# Reading a nanobody interface, substitution by substitution

Our starting design is a 122-residue nanobody that lays its three CDR loops and part of its framework against a helical surface. Its target is a rubrerythrin diiron-binding domain-containing protein from Eubacteriales.

Target: MPKLTQKDILNNILKRAFDQEVQQKAKYAFLAGTVKDKRLIKIFKVFEHTAQSHIAELQQEMYNLDIK

Starting binder: EVQLVESGGRLVRTGGSLRLSCAASGRTFGIKPMGWFRQAPGKEREVVAAIAWISGRAWHADFVKGRFTISRDNAKNTVYLQMNSLKPEDTAVYYCAAVLDNDGTGDPHGYWGQGTQVTVSS

Here is the predicted structure of the unmutated complex.
Amino acid sequence: MPKLTQKDILNNILKRAFDQEVQQKAKYAFLAGTVKDKRLIKIFKVFEHTAQSHIAELQQEMYNLDIK
Amino acid sequence: EVQLVESGGRLVRTGGSLRLSCAASGRTFGIKPMGWFRQAPGKEREVVAAIAWISGRAWHADFVKGRFTISRDNAKNTVYLQMNSLKPEDTAVYYCAAVLDNDGTGDPHGYWGQGTQVTVSS
């Protein structure tokens, strides 16, 4: 088994983080449109927006590191 | 108005598999996420899975992870729930829901189907 490089380790960490954020975005977008409580709607919309911001940051960093 | 019609619910044995479908019709442009809830007798409705309509990225609740898979067919405006390794605890009415956000500037609005019964026998 070949040794993992630092880039290989970063690739795995960043891809997992990206996948998790995209999954969370889908969850919160769905919940924001399906719950009835106005306070929960606002919270889930904030969570969705936050996840999208994390996705954008991760995409930029993965691009900078030549991770696809 | 969007109408959602669930189908595929039936009686299955423990360990069995079942595929639910939810077809959306009417004013379907602007659908963002779709997903599934379930409600067992005497219990609160709980979210099962959701899928982002455009990207196809999915989320699954921990209690179904590895057993259920949500997917979609954009051409048919249909979402599916593949249910494997079914347990008696999965017995519930399964509801499909779709969320529309017409231009991304308004509050999201959810539409619900009437539900389809899934019963898992011992």
């Amino acid at each position: 088994m070949p040794k993992l490089t630092q880039k290989d380790i970063l690739n795995n960490i960043l891809k997992r983080a990206f996948d998790q954020e995209v999954q969370q975005k889908a969850k919160y977008a769905f919940l924001a449109g399906t719950v009835k409580d106005k306070r929960l709607i606002k919270i889930f919309k904030v969570f969705e927006h936050t996840a999208q911001s994390h996705i954008a940051e991760l995409q930029q960093e993965m691009y900078n590191l030549d991770i696809k | 108005e969007v109408q959602l019609v669930e189908s595929g619910g039936r009686l299955v044995r423990t360990g069995g598999s079942l595929r639910l479908s939810c077809a959306a019709s009417g004013r379907t442009f602007g659908i963002k996420p779709m997903g599934w809830f379930r409600q067992a007798p005497g219990k609160e409705r709980e979210v099962v899975a959701a899928i982002a309509w455009i990207s196809g990225r999915a989320w699954h609740a921990d209690f179904v992870k590895g057993r259920f898979t949500i997917s979609r067919d954009n051409a048919k405006n249909t979402v599916y729930l593949q249910m494997n390794s079914l347990k008696p605890e999965d017995t519930a009415v399964y509801y499909c829901a779709a969320v529309l956000d017409n231009d991304g500037t308004g509050d999201p609005h959810g539409y619900w189907g009437q539900g389809t019964q899934v019963t898992v026998s011992s």

All structures and binding effects here are computed estimates, not measurements. Numbering runs sequentially along each chain, without an antibody scheme.

Target F30 sits among binder P33, F37, V47, A50, A97 and V99. On one side, the binder's CDR2 meets the target between D19 and K27. On the other, CDR3 covers target A32, G33 and K45, while binder W112 rests against target T34. Each candidate makes one substitution in the template, the best binder so far, and is compared with it.

## Candidate 1

Can you say whether G106->R raises binding?

Prediction: It doesn't; it lowers it. Binder G106, in CDR3, only grazes target K45, and the arginine variant cannot be placed reliably. A positive charge near lysine may be unwelcome, or the loop may need glycine's flexibility.

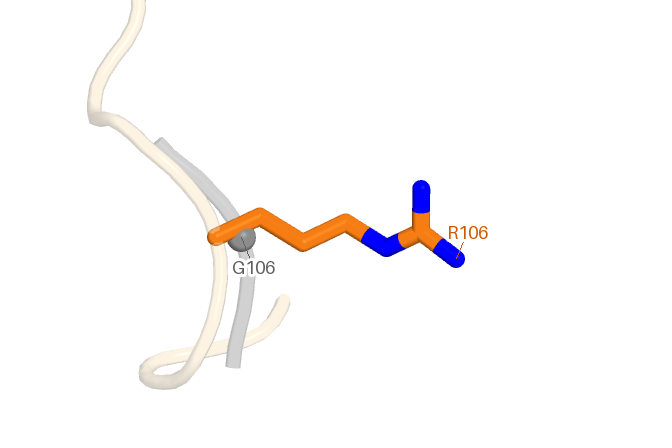
G106->R, with the old side chain gray and the new one orange; target residues, blue in other close-ups, are too distant to draw. Only one of the repeated predictions is pictured each time, with dashes for its possible hydrogen bonds; only those that persist from model to model count as bonds in the text.

## Candidate 2

Can you tell me if W59->Y compromises binding?

Prediction: Yes, binding is compromised. In CDR2, W59 lies against target Q23 and K27; with tyrosine, the binding arrangement is uncertain. The smaller ring plausibly covers less of those long side chains.

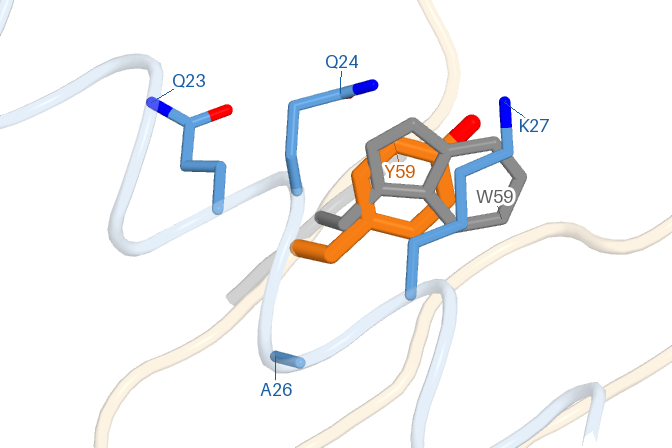
W59->Y with target Q23, Q24, A26 and K27.

## Candidate 3

Does the W59->D variant bind the target more tightly than the template?

Prediction: No; binding is weaker. Aspartate might seem a partner for target K27, but no dependable pose emerges. It probably cannot replace the broad surface that tryptophan offers target Q23 and K27.

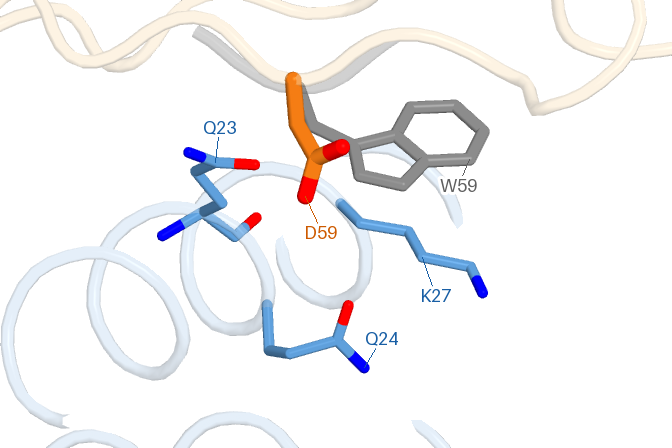
W59->D laid onto the template's pose, with target Q23, Q24 and K27.

## Candidate 4

Tighter or looser binding after W59->E?

Prediction: Looser. Glutamate reaches farther than aspartate, yet its contacts are also unresolved. All three replacements suggest that tryptophan's large ring suits target Q23 and K27, and the template keeps W59.

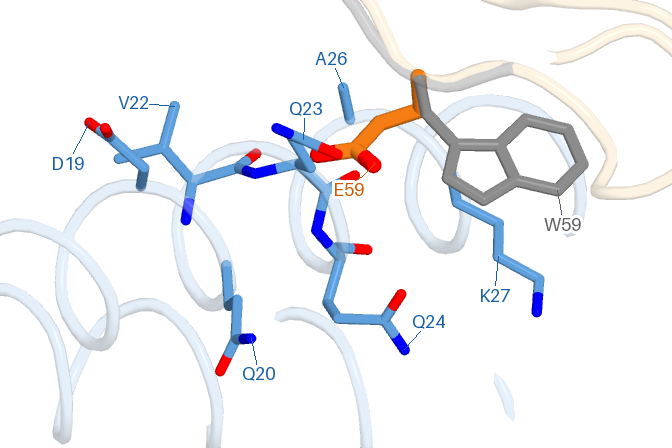
W59->E laid onto the template's pose, with target residues including Q23 and K27.

## Candidate 5

Would dropping P108->I from the panel mean missing a better binder?

Prediction: No; binding declines. In CDR3, P108 nestles against target A32, G33 and K45. Isoleucine yields no trustworthy placement, perhaps because it gives up proline's backbone restraint without enough in return.

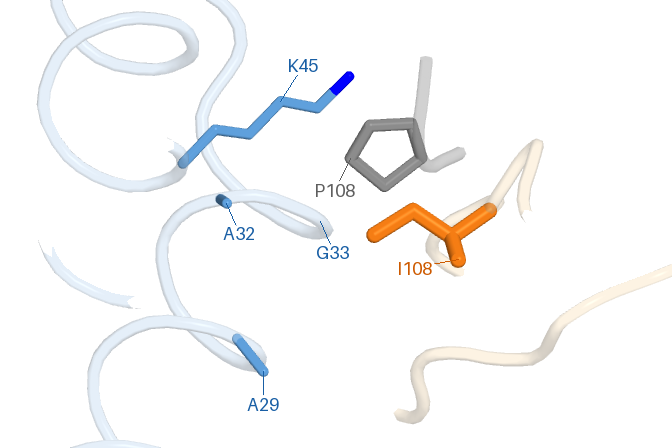
P108->I with target A29, A32, G33 and K45.

## Candidate 6

Should P108->W be considered a gain-of-binding variant?

Prediction: No, it loses binding. Proline's fit against target A32, G33 and K45 gives way to an ill-defined complex. A large aromatic surface alone appears insufficient here.

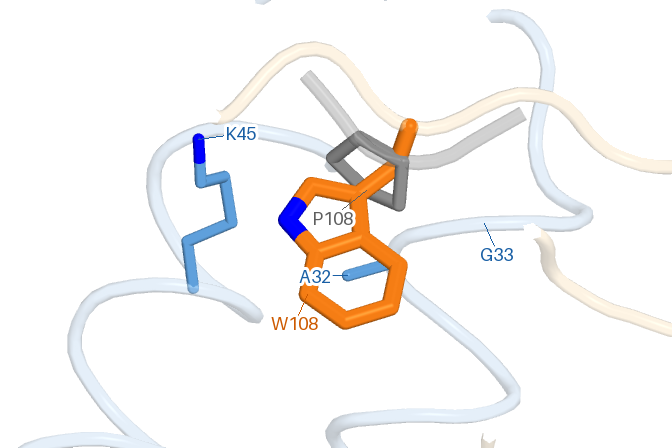
P108->W laid onto the template's pose, with target A32, G33 and K45.

## Candidate 7

Would you say M34->L raises binding?

Prediction: It doesn't; binding falls. M34, in CDR1, only brushes target F30, and the leucine variant has no clear pose. So slight a contact does not explain the loss.

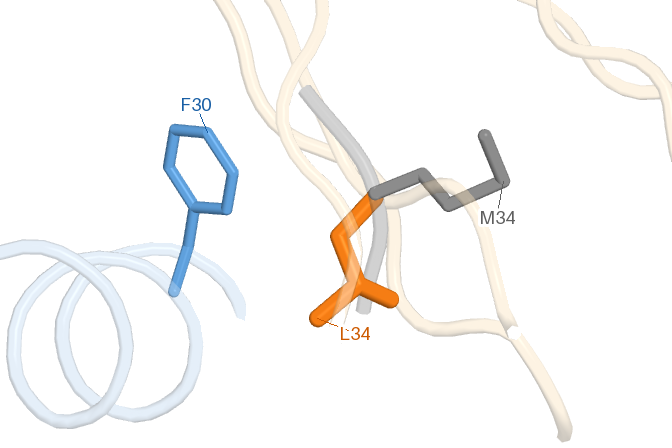
M34->L laid onto the template's pose, with target F30.

## Candidate 8

Tell me, does G35->R compromise binding?

Prediction: Yes, it does. G35, in CDR1, lies just within reach of target F30. The variant's placement is unsettled, but a long, charged side chain could crowd the nonpolar pocket that receives this ring.

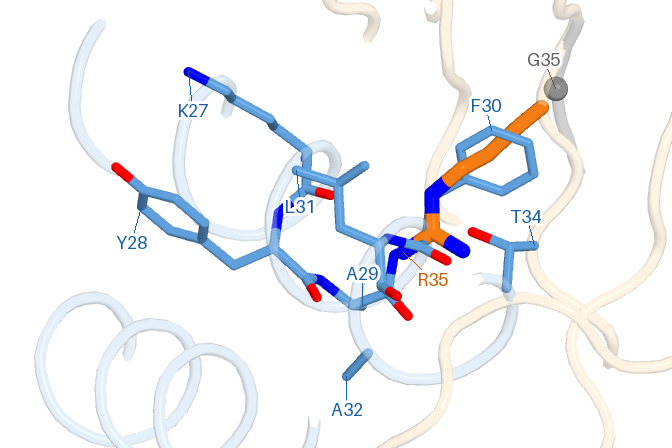
G35->R laid onto the template's pose, with target F30 and neighbours including L31 and T34.

## Candidate 9

Does the P108->L variant hold the target more tightly than the template does?

Prediction: No; its hold is weaker. Where proline meets target A32, G33 and K45, leucine has no contacts we can trust. As with isoleucine, extra hydrocarbon seems a poor trade for rigidity.

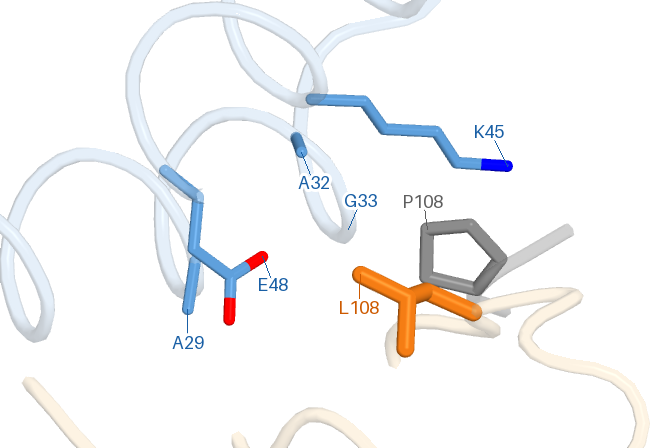
P108->L with target A29, A32, G33, K45 and E48.

## Candidate 10

Is binding tighter or looser after V99->L?

Prediction: Looser. V99, in CDR3, presses against target F30 and G33, whereas the leucine variant docks uncertainly. Valine is already close to the helix, so a longer side chain may lack room.

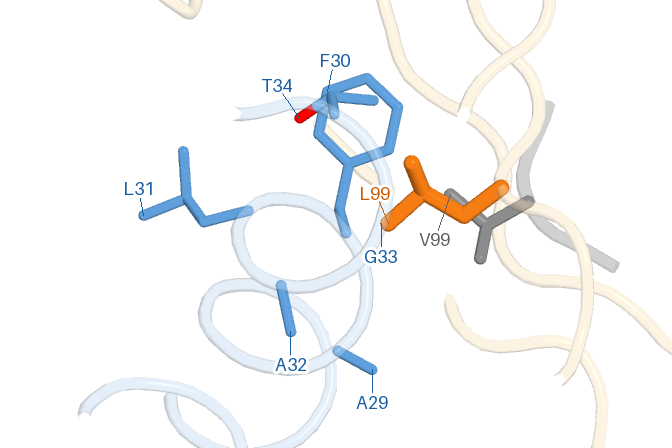
V99->L laid onto the template's pose, with target A29 through T34.

## Candidate 11

If we leave M34->Y off the panel, do we miss a better binder?

Prediction: No, binding declines. Methionine hardly meets target F30, and tyrosine leaves the pose in doubt. Since leucine also fares worse, methionine may support the binder's own core. The template is still the starting design.

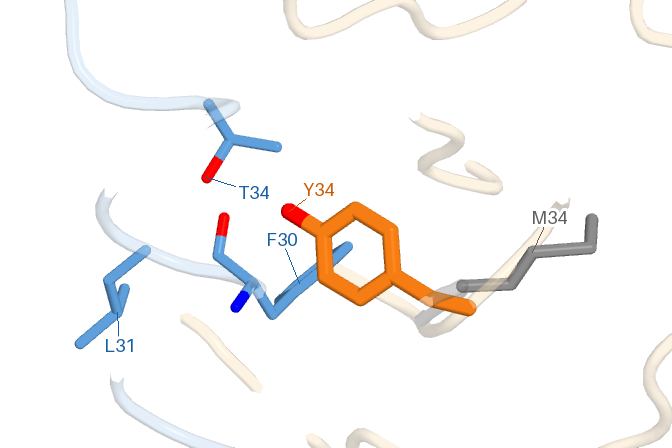
M34->Y laid onto the template's pose, with target F30, L31 and T34.

## Candidate 12

Does P108->Y count as a gain-of-binding variant?

Prediction: Yes, it gains binding. Tyrosine keeps proline's contacts with target A32, G33 and K45, extends onto A29 and E48, and hydrogen-bonds to E48. The gain comes despite the loss of binder D107's salt bridge to target K45.

A ring tipped with a hydroxyl can both cover the helix and reach the carboxylate, which may be what separates tyrosine from isoleucine, leucine and tryptophan. Y108 joins the template.

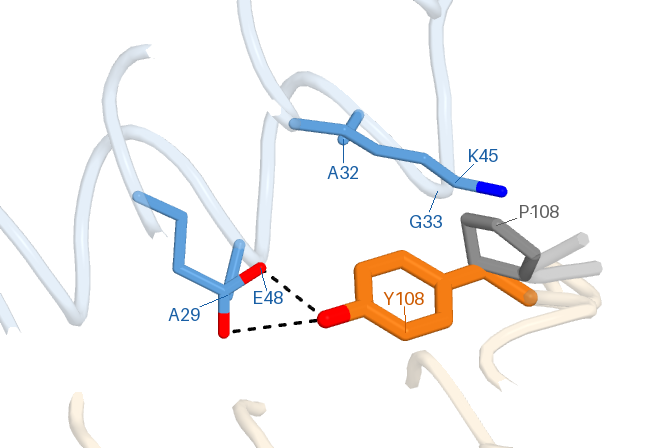
P108->Y with target A29, A32, G33, K45 and E48.

## Candidate 13

Can you say whether P33->V raises binding?

Prediction: It doesn't; it lowers it sharply. P33, in CDR1, rests on target A29 and F30, and the valine variant finds no convincing position. Being small and nonpolar is apparently not enough here.

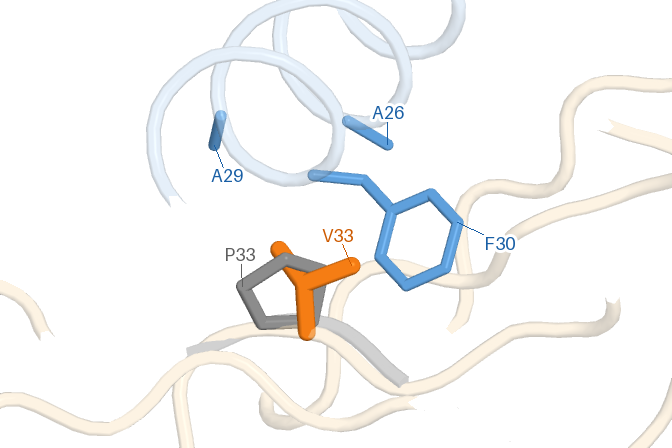
P33->V laid onto the template's pose, with target A26, A29 and F30.

## Candidate 14

Can you tell me if A58->T compromises binding?

Prediction: Yes, severely. A58, in CDR2, makes only glancing contact with target Q23, and with threonine the complex is poorly defined. A branched side chain might disturb its binder neighbours R57 and W59, which both engage the target.

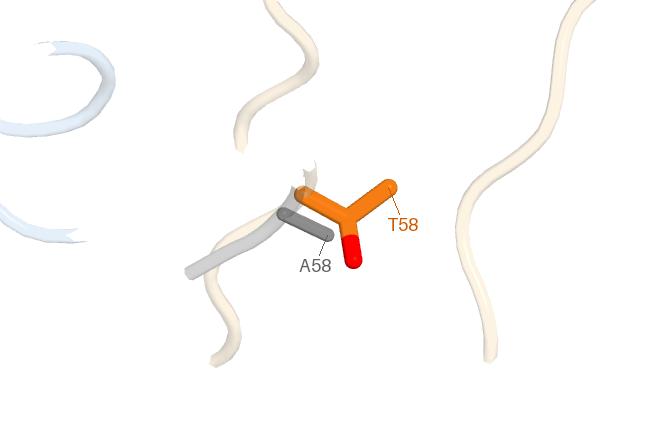
A58->T, with no target residue close enough to draw.

## Candidate 15

Does the A58->V variant bind more tightly than the template?

Prediction: No; binding is far weaker. Again the pose is unreliable, and alanine's faint contact with target Q23 explains little. Valine and threonine both branch next to the backbone, pointing to shape more than polarity. Binder A58 stays.

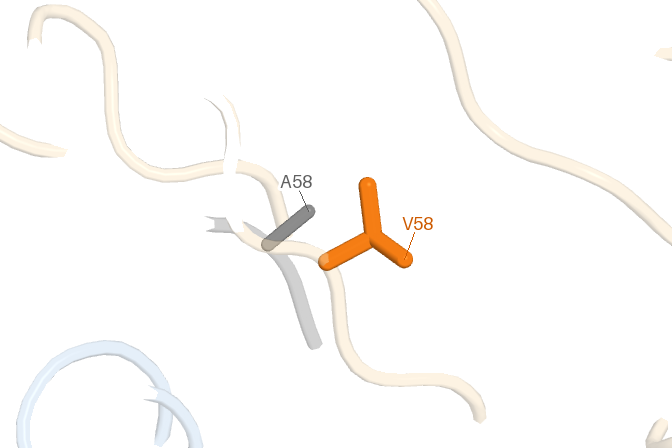
A58->V, with no target residue near enough to appear.

## Candidate 16

Tighter or looser binding after A52->M?

Prediction: Tighter. In CDR2, A52 scarcely reaches target A26, whereas methionine settles against it. Two facing alanines can leave a gap, which a flexible, nonpolar side chain plausibly fills. The template now carries M52 and Y108.

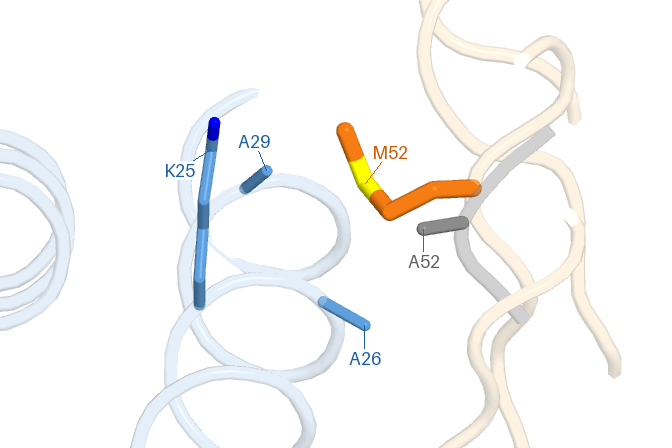
A52->M with target K25, A26 and A29.

## Candidate 17

Would omitting A50->V from the panel cost us a better binder?

Prediction: No; binding declines steeply. A50, in CDR2, already lies against target F30, and the valine variant cannot be positioned with confidence. Its added methyl groups may take space that the ring needs, so alanine remains.

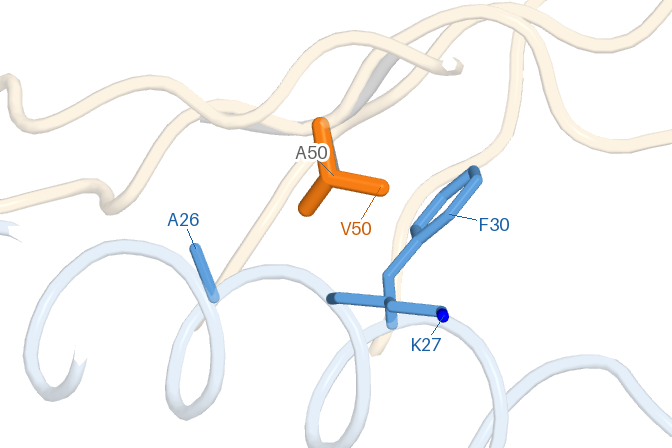
A50->V laid onto the template's pose, with target A26, K27 and F30.

## Candidate 18

Should we consider G110->D a gain-of-binding variant?

Prediction: No, it loses binding. G110, in CDR3, forms a backbone-to-backbone hydrogen bond with target G33. Aspartate trades this for contact with target T34 and a salt bridge to target K36, while binder Y108 loses its packing against target E48. The new charge pair apparently fails to repay those losses, and the template keeps glycine.

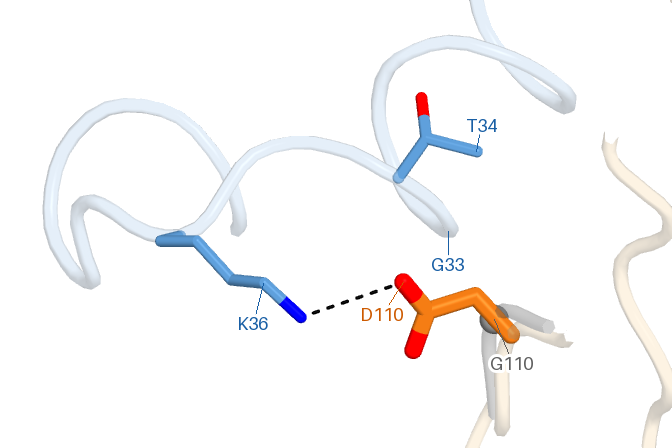
G110->D with target G33, T34 and K36.

## Candidate 19

Would you say P33->T raises binding?

Prediction: It does. Threonine touches target A29 and F30, as proline does, and binder R57 loses its salt bridge to target D19, so these contacts do not explain the gain. Threonine resembles valine in shape, suggesting a role for its hydroxyl, although the valine candidate also lacks M52. T33 joins the template.

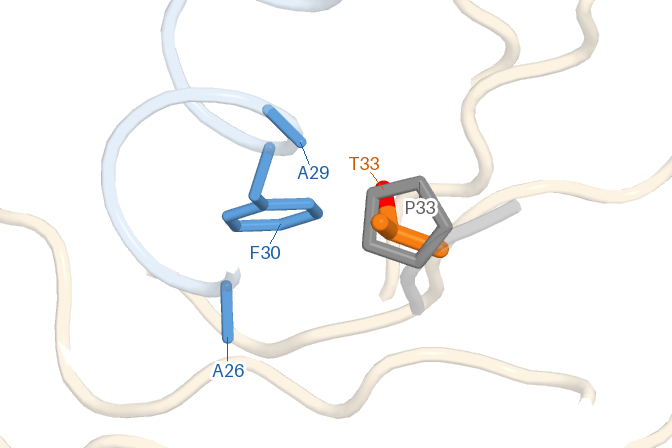
P33->T with target A26, A29 and F30.

## The resulting design

The best design overall is P33->T + A52->M + P108->Y. It is predicted to bind far better than the start, with moderate confidence in the modelled interface.

Final binder: EVQLVESGGRLVRTGGSLRLSCAASGRTFGIKTMGWFRQAPGKEREVVAAIMWISGRAWHADFVKGRFTISRDNAKNTVYLQMNSLKPEDTAVYYCAAVLDNDGTGDYHGYWGQGTQVTVSS

This model also shows a salt bridge from binder K32 to target E48 and a hydrogen bond from the backbone of binder G106 to target K45. Neither can be assigned to a particular substitution.

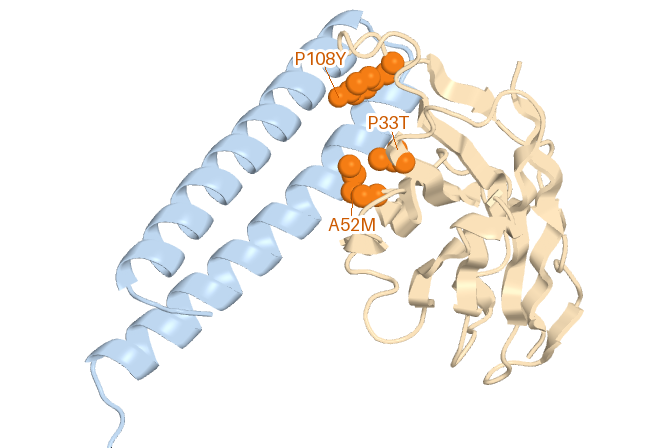
The whole final complex, with the target pale blue, the binder pale orange and side chains that differ from the start as orange spheres.

## What does this target want?

The predictions favor a close, largely nonpolar pocket around target F30, built from binder F37, V47, A50, A97 and V99. At position 33, they prefer threonine to proline and strongly disfavor valine. Around that pocket, they favor binder side chains that cover the helical surface: methionine at 52 against target A26, tryptophan at 59 across target Q23 and K27, and tyrosine at 108, whose hydroxyl reaches target E48.

They disfavor enlarging binder G35, A50 or V99, branching at 58, smaller or acidic residues at 59, and hydrophobic bulk alone at 108. Binder M34, G106 and G110 each outperform the replacements tried, and both glycines hydrogen-bond to the target through their backbones in the final model. Salt bridges look more negotiable, since two predicted improvements each give one up and a candidate that adds one fares worse. The predictions favor leaving room for target F30, filling the space beside it and preserving well-placed hydrogen bonds.